Designing a nanobody against a DUF424 domain-containing protein

The target, a DUF424 domain-containing protein from Candidatus Woesearchaeota: MRLTKKELPGKRLLVTAIDAALAGRSFEEDDKVLDFSAGFFAGADATPDEIIAAVKLAHHAIVAGEKTIALVEEKIGLSSVKKIDGIPYAILVEA

The starting nanobody, numbered sequentially along its chain: DVQLVESGGGLVQPGGSLRLSCAASGRTISTYGMGWFRQAPGKAREFVVAINWYGETHDAVSLEGRFTISRDNAKNTVYLQINSLRPEDTAVYYCASGDISFDPDGGAVRVLEYWGQGTLVTVSS

Predicted structure:
């Protein structure tokens, strides 16, 4: 699994966590898009514990892929999982 | 249900200006990415301008800064200001919602989930 963290002004944290197989790829279904083609996902693998810790701290998180979604659903819970081109994803926003 | 409804399209003369509106329901736009796209007859839909959830904007360089996005969080509405209109700007303009995060190297994580029905802008000489 791949993990990217970005700190924004005001100590807000943006997190993206995806299955490694999705890195560098883009998916389209009708007019919907799920785009992970950005090169910063080519970096290090992350452990399940690192993924969960980051998602819990996130102001805004994108999680995608069968493995990553299953992990986050099990450990945190997800209320809304959608699919684009058969790829499951969720957007988590601060309440 | 998330719904996006564009309005403000019409017939304008070259050199004129127009402001389009996109009223959103079922989603609070201040916590998501919003963008404008357009599609001329017989062409692919193309990116015009977007605003990400933390308020930064990005526009297509080829449009020479003539297109500006803004938002009114109290009205849950985004706007597209179009200046110095040219005949080649004739298109159906679409509002879209999702999640957009830009990095300095030009990469982005982009999720485009919802689209409006579009509003037609016709620029005739």

All structures and binding effects described here are predicted by computation, and none has been measured.

We begin with V111->I in the binder's CDR3, and predicted affinity increases. The valine rests against the target's L34, Y89 and I91. Isoleucine keeps these contacts and also reaches I62, so its extra carbon probably fills this hydrophobic patch better. We carry it forward.

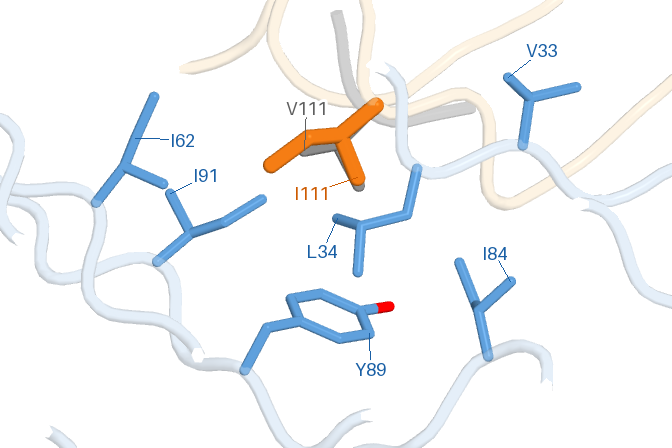
V111->I near target L34, I62, Y89 and I91, with the old side chain gray, the new one orange and target residues blue. The close-ups each come from a single predicted structure, whose polar contacts are dashed; some don't hold up in repeat predictions, and the text doesn't count them.

Next, D99->G in CDR3 is predicted to bind more weakly than the best design so far. The aspartate hydrogen-bonds to target H60 and lies against I62 and I91. Glycine only grazes the two isoleucines, and the binder's W53 also loses its hydrogen bond to H60. Those losses likely explain the result, and we keep D99.

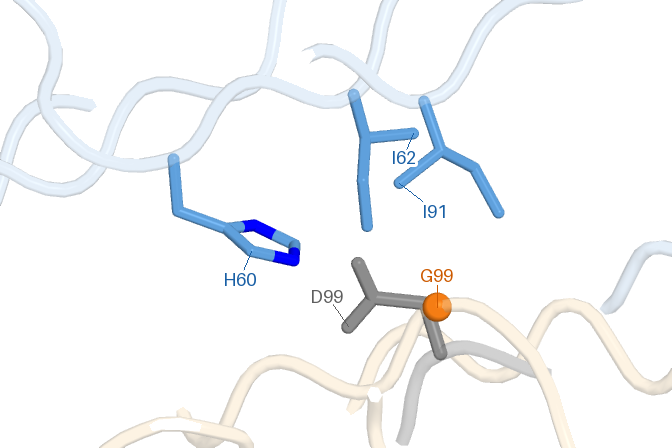
D99->G with target H60, I62 and I91.

With S101->N in CDR3, predicted affinity is essentially unchanged. The serine brushes target L14, F40 and I62, while asparagine settles against L14. A polar amide may gain little from a leucine neighbor, and serine stays.

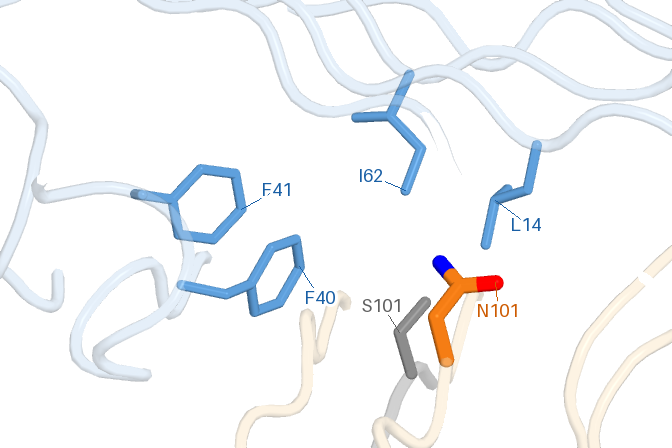
S101->N with target L14, F40, F41 and I62.

The CDR3 pair L112->W/Y114->A is much less likely to bind, by the model. Originally, L112 pairs its backbone with target V33 and leans on that residue, while Y114 skims K82. The variant cannot be placed reliably, so we cannot say which contacts change or which substitution is responsible. We drop both.

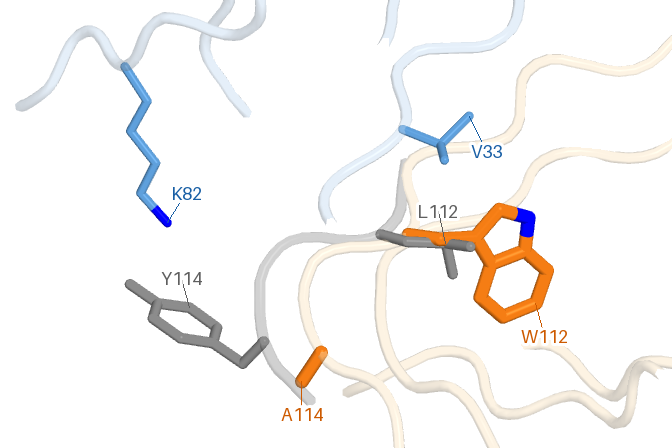
L112->W/Y114->A with target V33 and K82.

In CDR2, Y54->R underperforms in silico. Both side chains contact target L8, but arginine brings a positive charge close to the target's R12. Repulsion is a plausible cause, and we retain tyrosine.

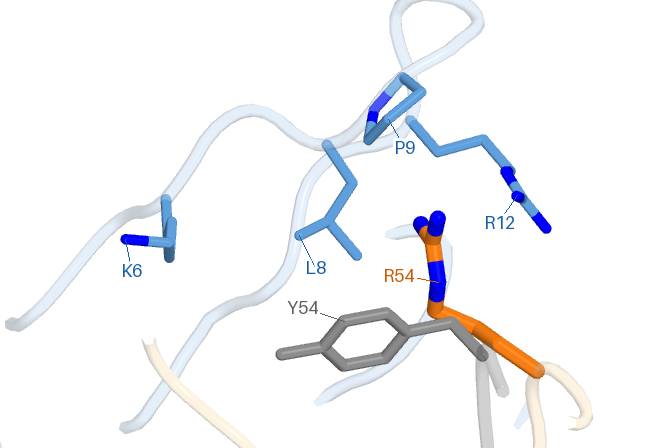
Y54->R with target L8 and R12.

For S101->N/L112->Y, predicted affinity decreases. Asparagine now hydrogen-bonds to target T16 and contacts I62, and tyrosine preserves leucine's interactions with V33. These contacts don't explain the decline. Since S101->N alone is neutral, suspicion falls on the tyrosine, though the two may interact. Neither is kept.

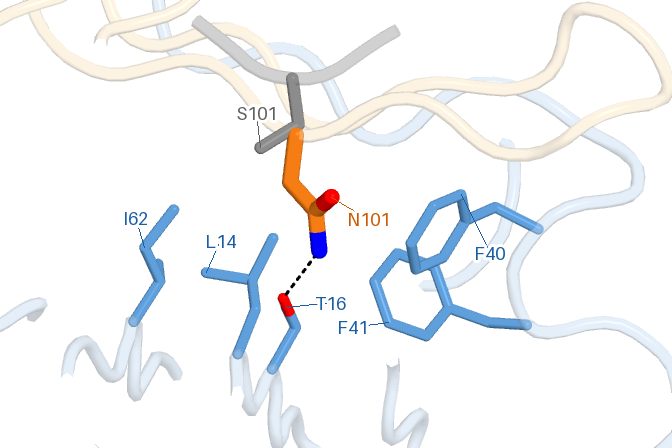
S101->N with target L14, T16 and I62.

Still in CDR3, D103->F/E113->D is predicted to bind far more weakly. Where D103 touches target F40, phenylalanine spreads across T16, F36, F40 and F41. But the binder shifts, and the shorter acid at 113 loses glutamate's salt bridge to target K82 and hydrogen bond to Y89. The added aromatic contact apparently cannot compensate, and we discard the pair.

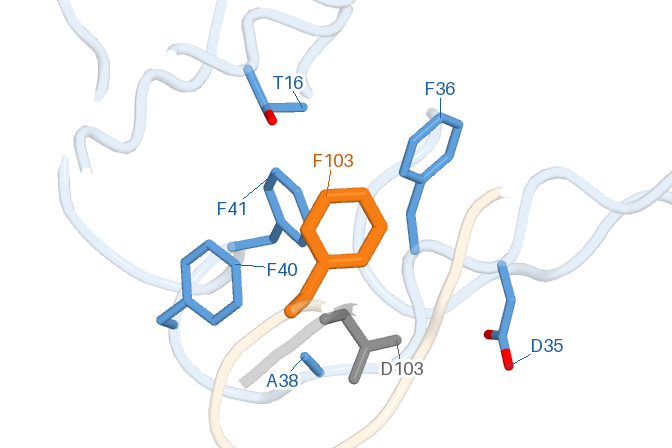
D103->F with target T16, F36, F40 and F41, the old binder overlaid on the new pose.

The trial G55->D/S101->L/L112->F underperforms badly in silico. Position 55, in CDR2, has no lasting target contact with either residue. Leucine at 101 engages target L14, F41 and I62 more fully than serine, but phenylalanine at 112 loses the backbone pairing with V33. The binder moves, and its D99 lets go of target H60. Losing these anchors may be the cause, although no single substitution can be blamed. We keep none.

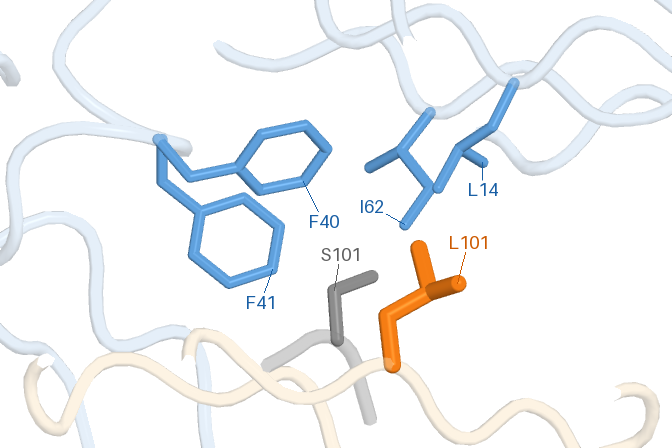
S101->L with target L14, F40, F41 and I62.

Now F102->Y/V109->L/L112->I, all in CDR3, is predicted to bind more tightly. Position 102 gives up a faint contact with target K6, and 109 leaves F36 and F41. Isoleucine holds V33 as leucine does, and the binder's R110 lies closer against target D35. The contacts offer no clear reason for the gain, but this becomes the best design so far.

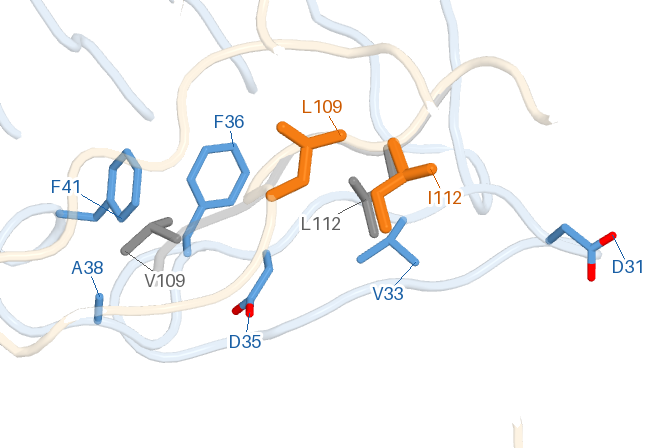
L112->I/V109->L with target V33, F36 and F41.

On this new background we try D103->F/E113->D, and predicted affinity falls sharply. Position 103 goes from grazing target A38 to lying against K6, L8, L14 and F40. This time aspartate at 113 keeps the bonds to K82 and Y89, so their loss cannot be the general explanation for this pair. The cause remains unclear, and we leave both out.

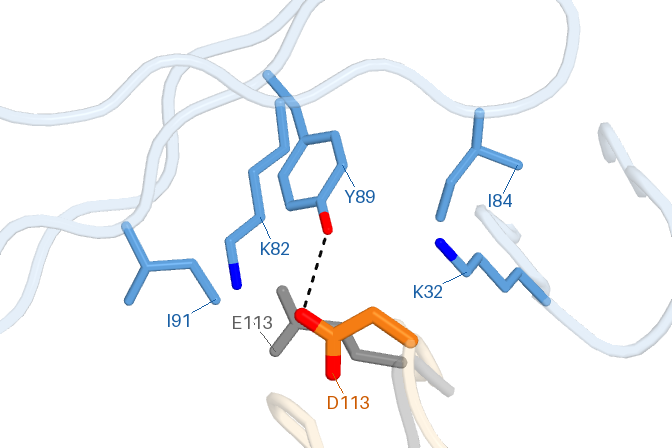
E113->D with target K82 and Y89.

The CDR3 combination Y102->L/Y114->H outperforms the best design so far in silico. Tyrosine at 102 has no stable partner, whereas leucine nestles against target F40 and F41. Histidine at 114 gives up only a marginal contact with K82. Elsewhere, binder W53 gains a hydrogen bond to target H60, and binder D105 meets A38. Covering the phenylalanines with a nonpolar side chain plausibly helps, but the substitutions are not tested separately. Both go forward.

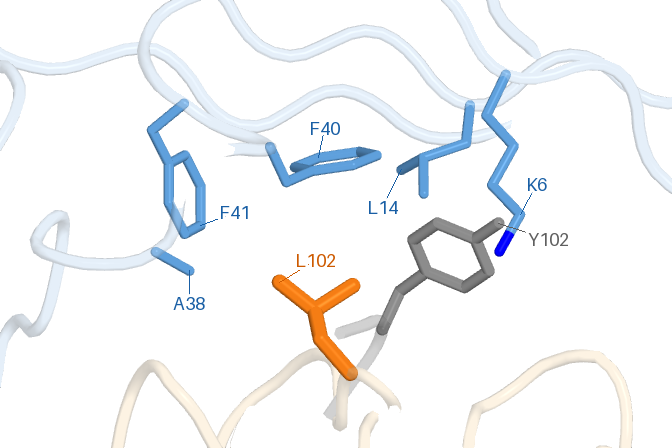
Y102->L with target A38, F40 and F41.

Spanning all three CDRs, Y32->T/W53->S/D99->I is far less likely to bind, by the model. Beforehand, Y32 touches target I91, W53 covers L8, R12, L14 and H60, and both W53 and D99 hydrogen-bond to H60. The variant has no trustworthy placement. Removing both rings and the acid together may strip away too much support, and we keep the originals.

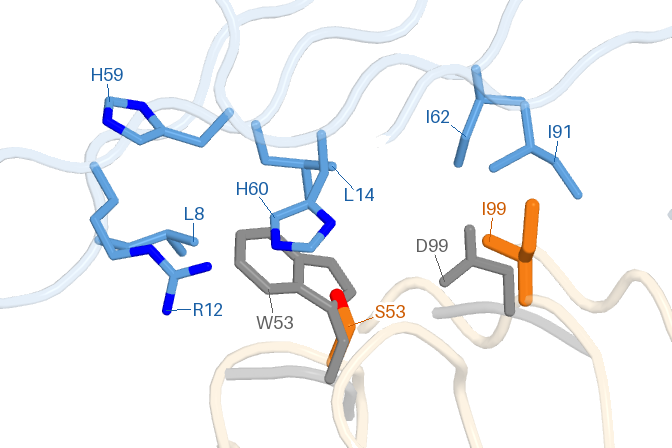
D99->I/W53->S with target L8, L14, H60, I62 and I91.

Then R27->K/Y32->F/Y54->W, in CDR1 and CDR2, leaves predicted affinity about level. The positive charge at 27 no longer sits near target K82, and tryptophan at 54 adds L14 to the L8 contact. However, binder positions 32 and 111 both lose touch with target I91. Gains and losses may cancel, and we do not adopt the set.

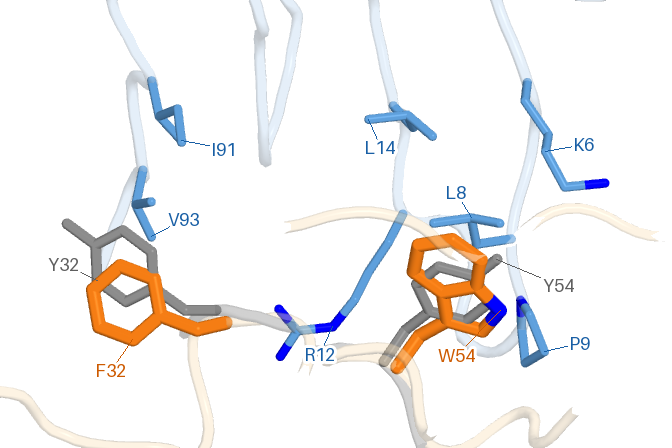
Y54->W/Y32->F with target L8, L14 and I91.

With I112->L, predicted affinity decreases steeply. Both isomers pair with and rest on target V33, but elsewhere binder I100 loses target I62, L102 loses F41 and D105 loses A38. Beta-branched residues favor an extended backbone, so isoleucine may hold CDR3 in a shape that supports those contacts. That suggests it also contributes to the earlier three-substitution gain. Isoleucine stays.

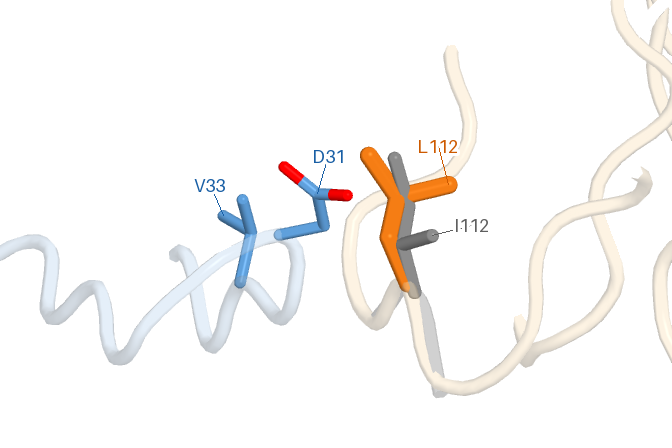
I112->L with target D31 and V33.

In CDR2, W53->Q is predicted to bind more weakly. Glutamine preserves the hydrogen bond to target H60 but loses the ring's contact with L8, R12 and L14. The binder shifts, drawing its T31 and Y32 away from target V93 and I91. A hydrogen bond alone seems insufficient here, so we retain tryptophan.

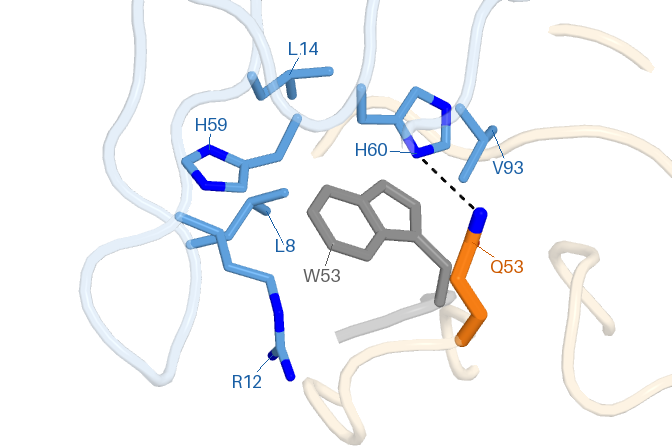
W53->Q with target L8, R12, L14 and H60.

The CDR3 trial L102->F/P104->D/I112->L underperforms by a wide margin in silico. Phenylalanine at 102 trades the F40 and F41 contacts for a backbone hydrogen bond to target K6, and 104 stays clear of the target. Position 112 keeps V33, while binder I100 loses target L14 and I62. Since I112->L alone causes a large predicted loss, the other two are hard to judge. We discard all three.

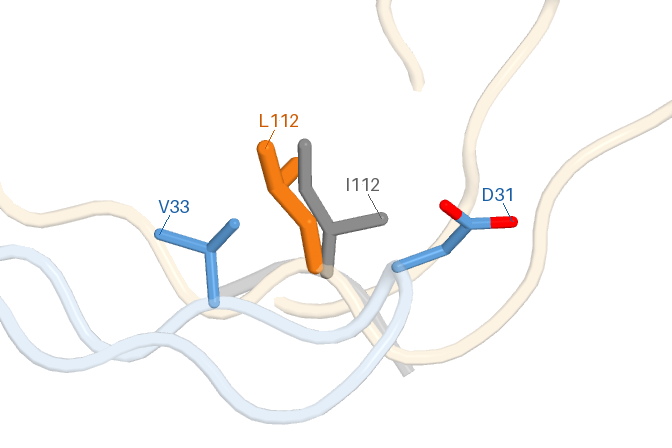
I112->L with target D31 and V33.

For Y54->R/L102->V/I111->V, predicted affinity drops substantially. Arginine gains a hydrogen bond to the backbone of target P9 but again approaches the positive R12. Valine at 102 leaves F40 and F41, and valine at 111 exchanges I62 and I91 for Y89 as the binder shifts. The earlier single substitutions at 54 and 111 suggest that both contribute, and we keep none.

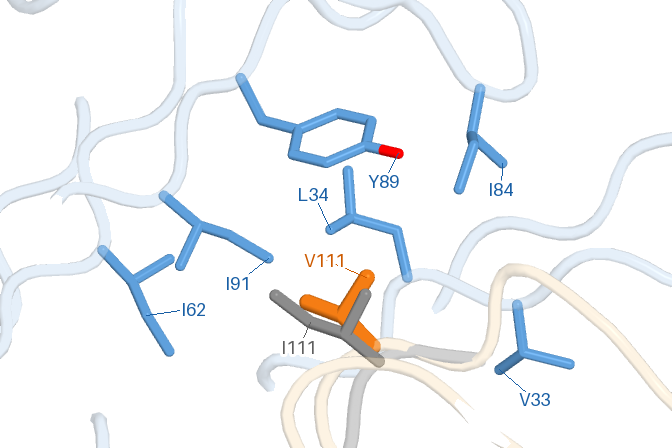
I111->V with target L34, I62, Y89 and I91.

The best design overall carries F102->L/V109->L/V111->I/L112->I/Y114->H. It is predicted to bind far more tightly than the starting nanobody, with a confidently modelled interface.

Its sequence is: DVQLVESGGGLVQPGGSLRLSCAASGRTISTYGMGWFRQAPGKAREFVVAINWYGETHDAVSLEGRFTISRDNAKNTVYLQINSLRPEDTAVYYCASGDISLDPDGGALRIIEHWGQGTLVTVSS

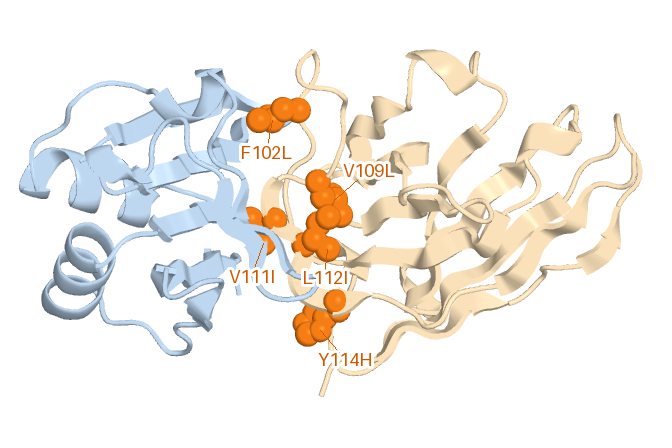
The final complex, with the target pale blue, the binder pale orange and side chains that differ from the start as orange spheres.

So what does this target want? The predictions favor a CDR3 that runs along the target's strand, with binder positions 110 and 112 pairing backbones with D35 and V33. Isoleucine is preferred at 112, and also at 111, where it covers target L34, I62 and I91. Binder I100 and L102 supply aliphatic contact with the target's nonpolar surface around L14, F40 and F41. Around target H60, the predictions favor aspartate at binder position 99 and tryptophan at 53, which offers both a broad ring and a hydrogen bond. The best design also retains salt bridges from binder R110 to target D35 and from binder E113 to target K82, though neither is tested alone.

The predictions argue against arginine at binder position 54 near target R12, against trimming 53, 99 or 111, and against leucine at 112. Every variant with an aromatic residue at 112 also underperforms, as does D103->F/E113->D, although these are tested only in combination. Extra local contact often brings no predicted gain, so judge each substitution by what happens across the whole interface.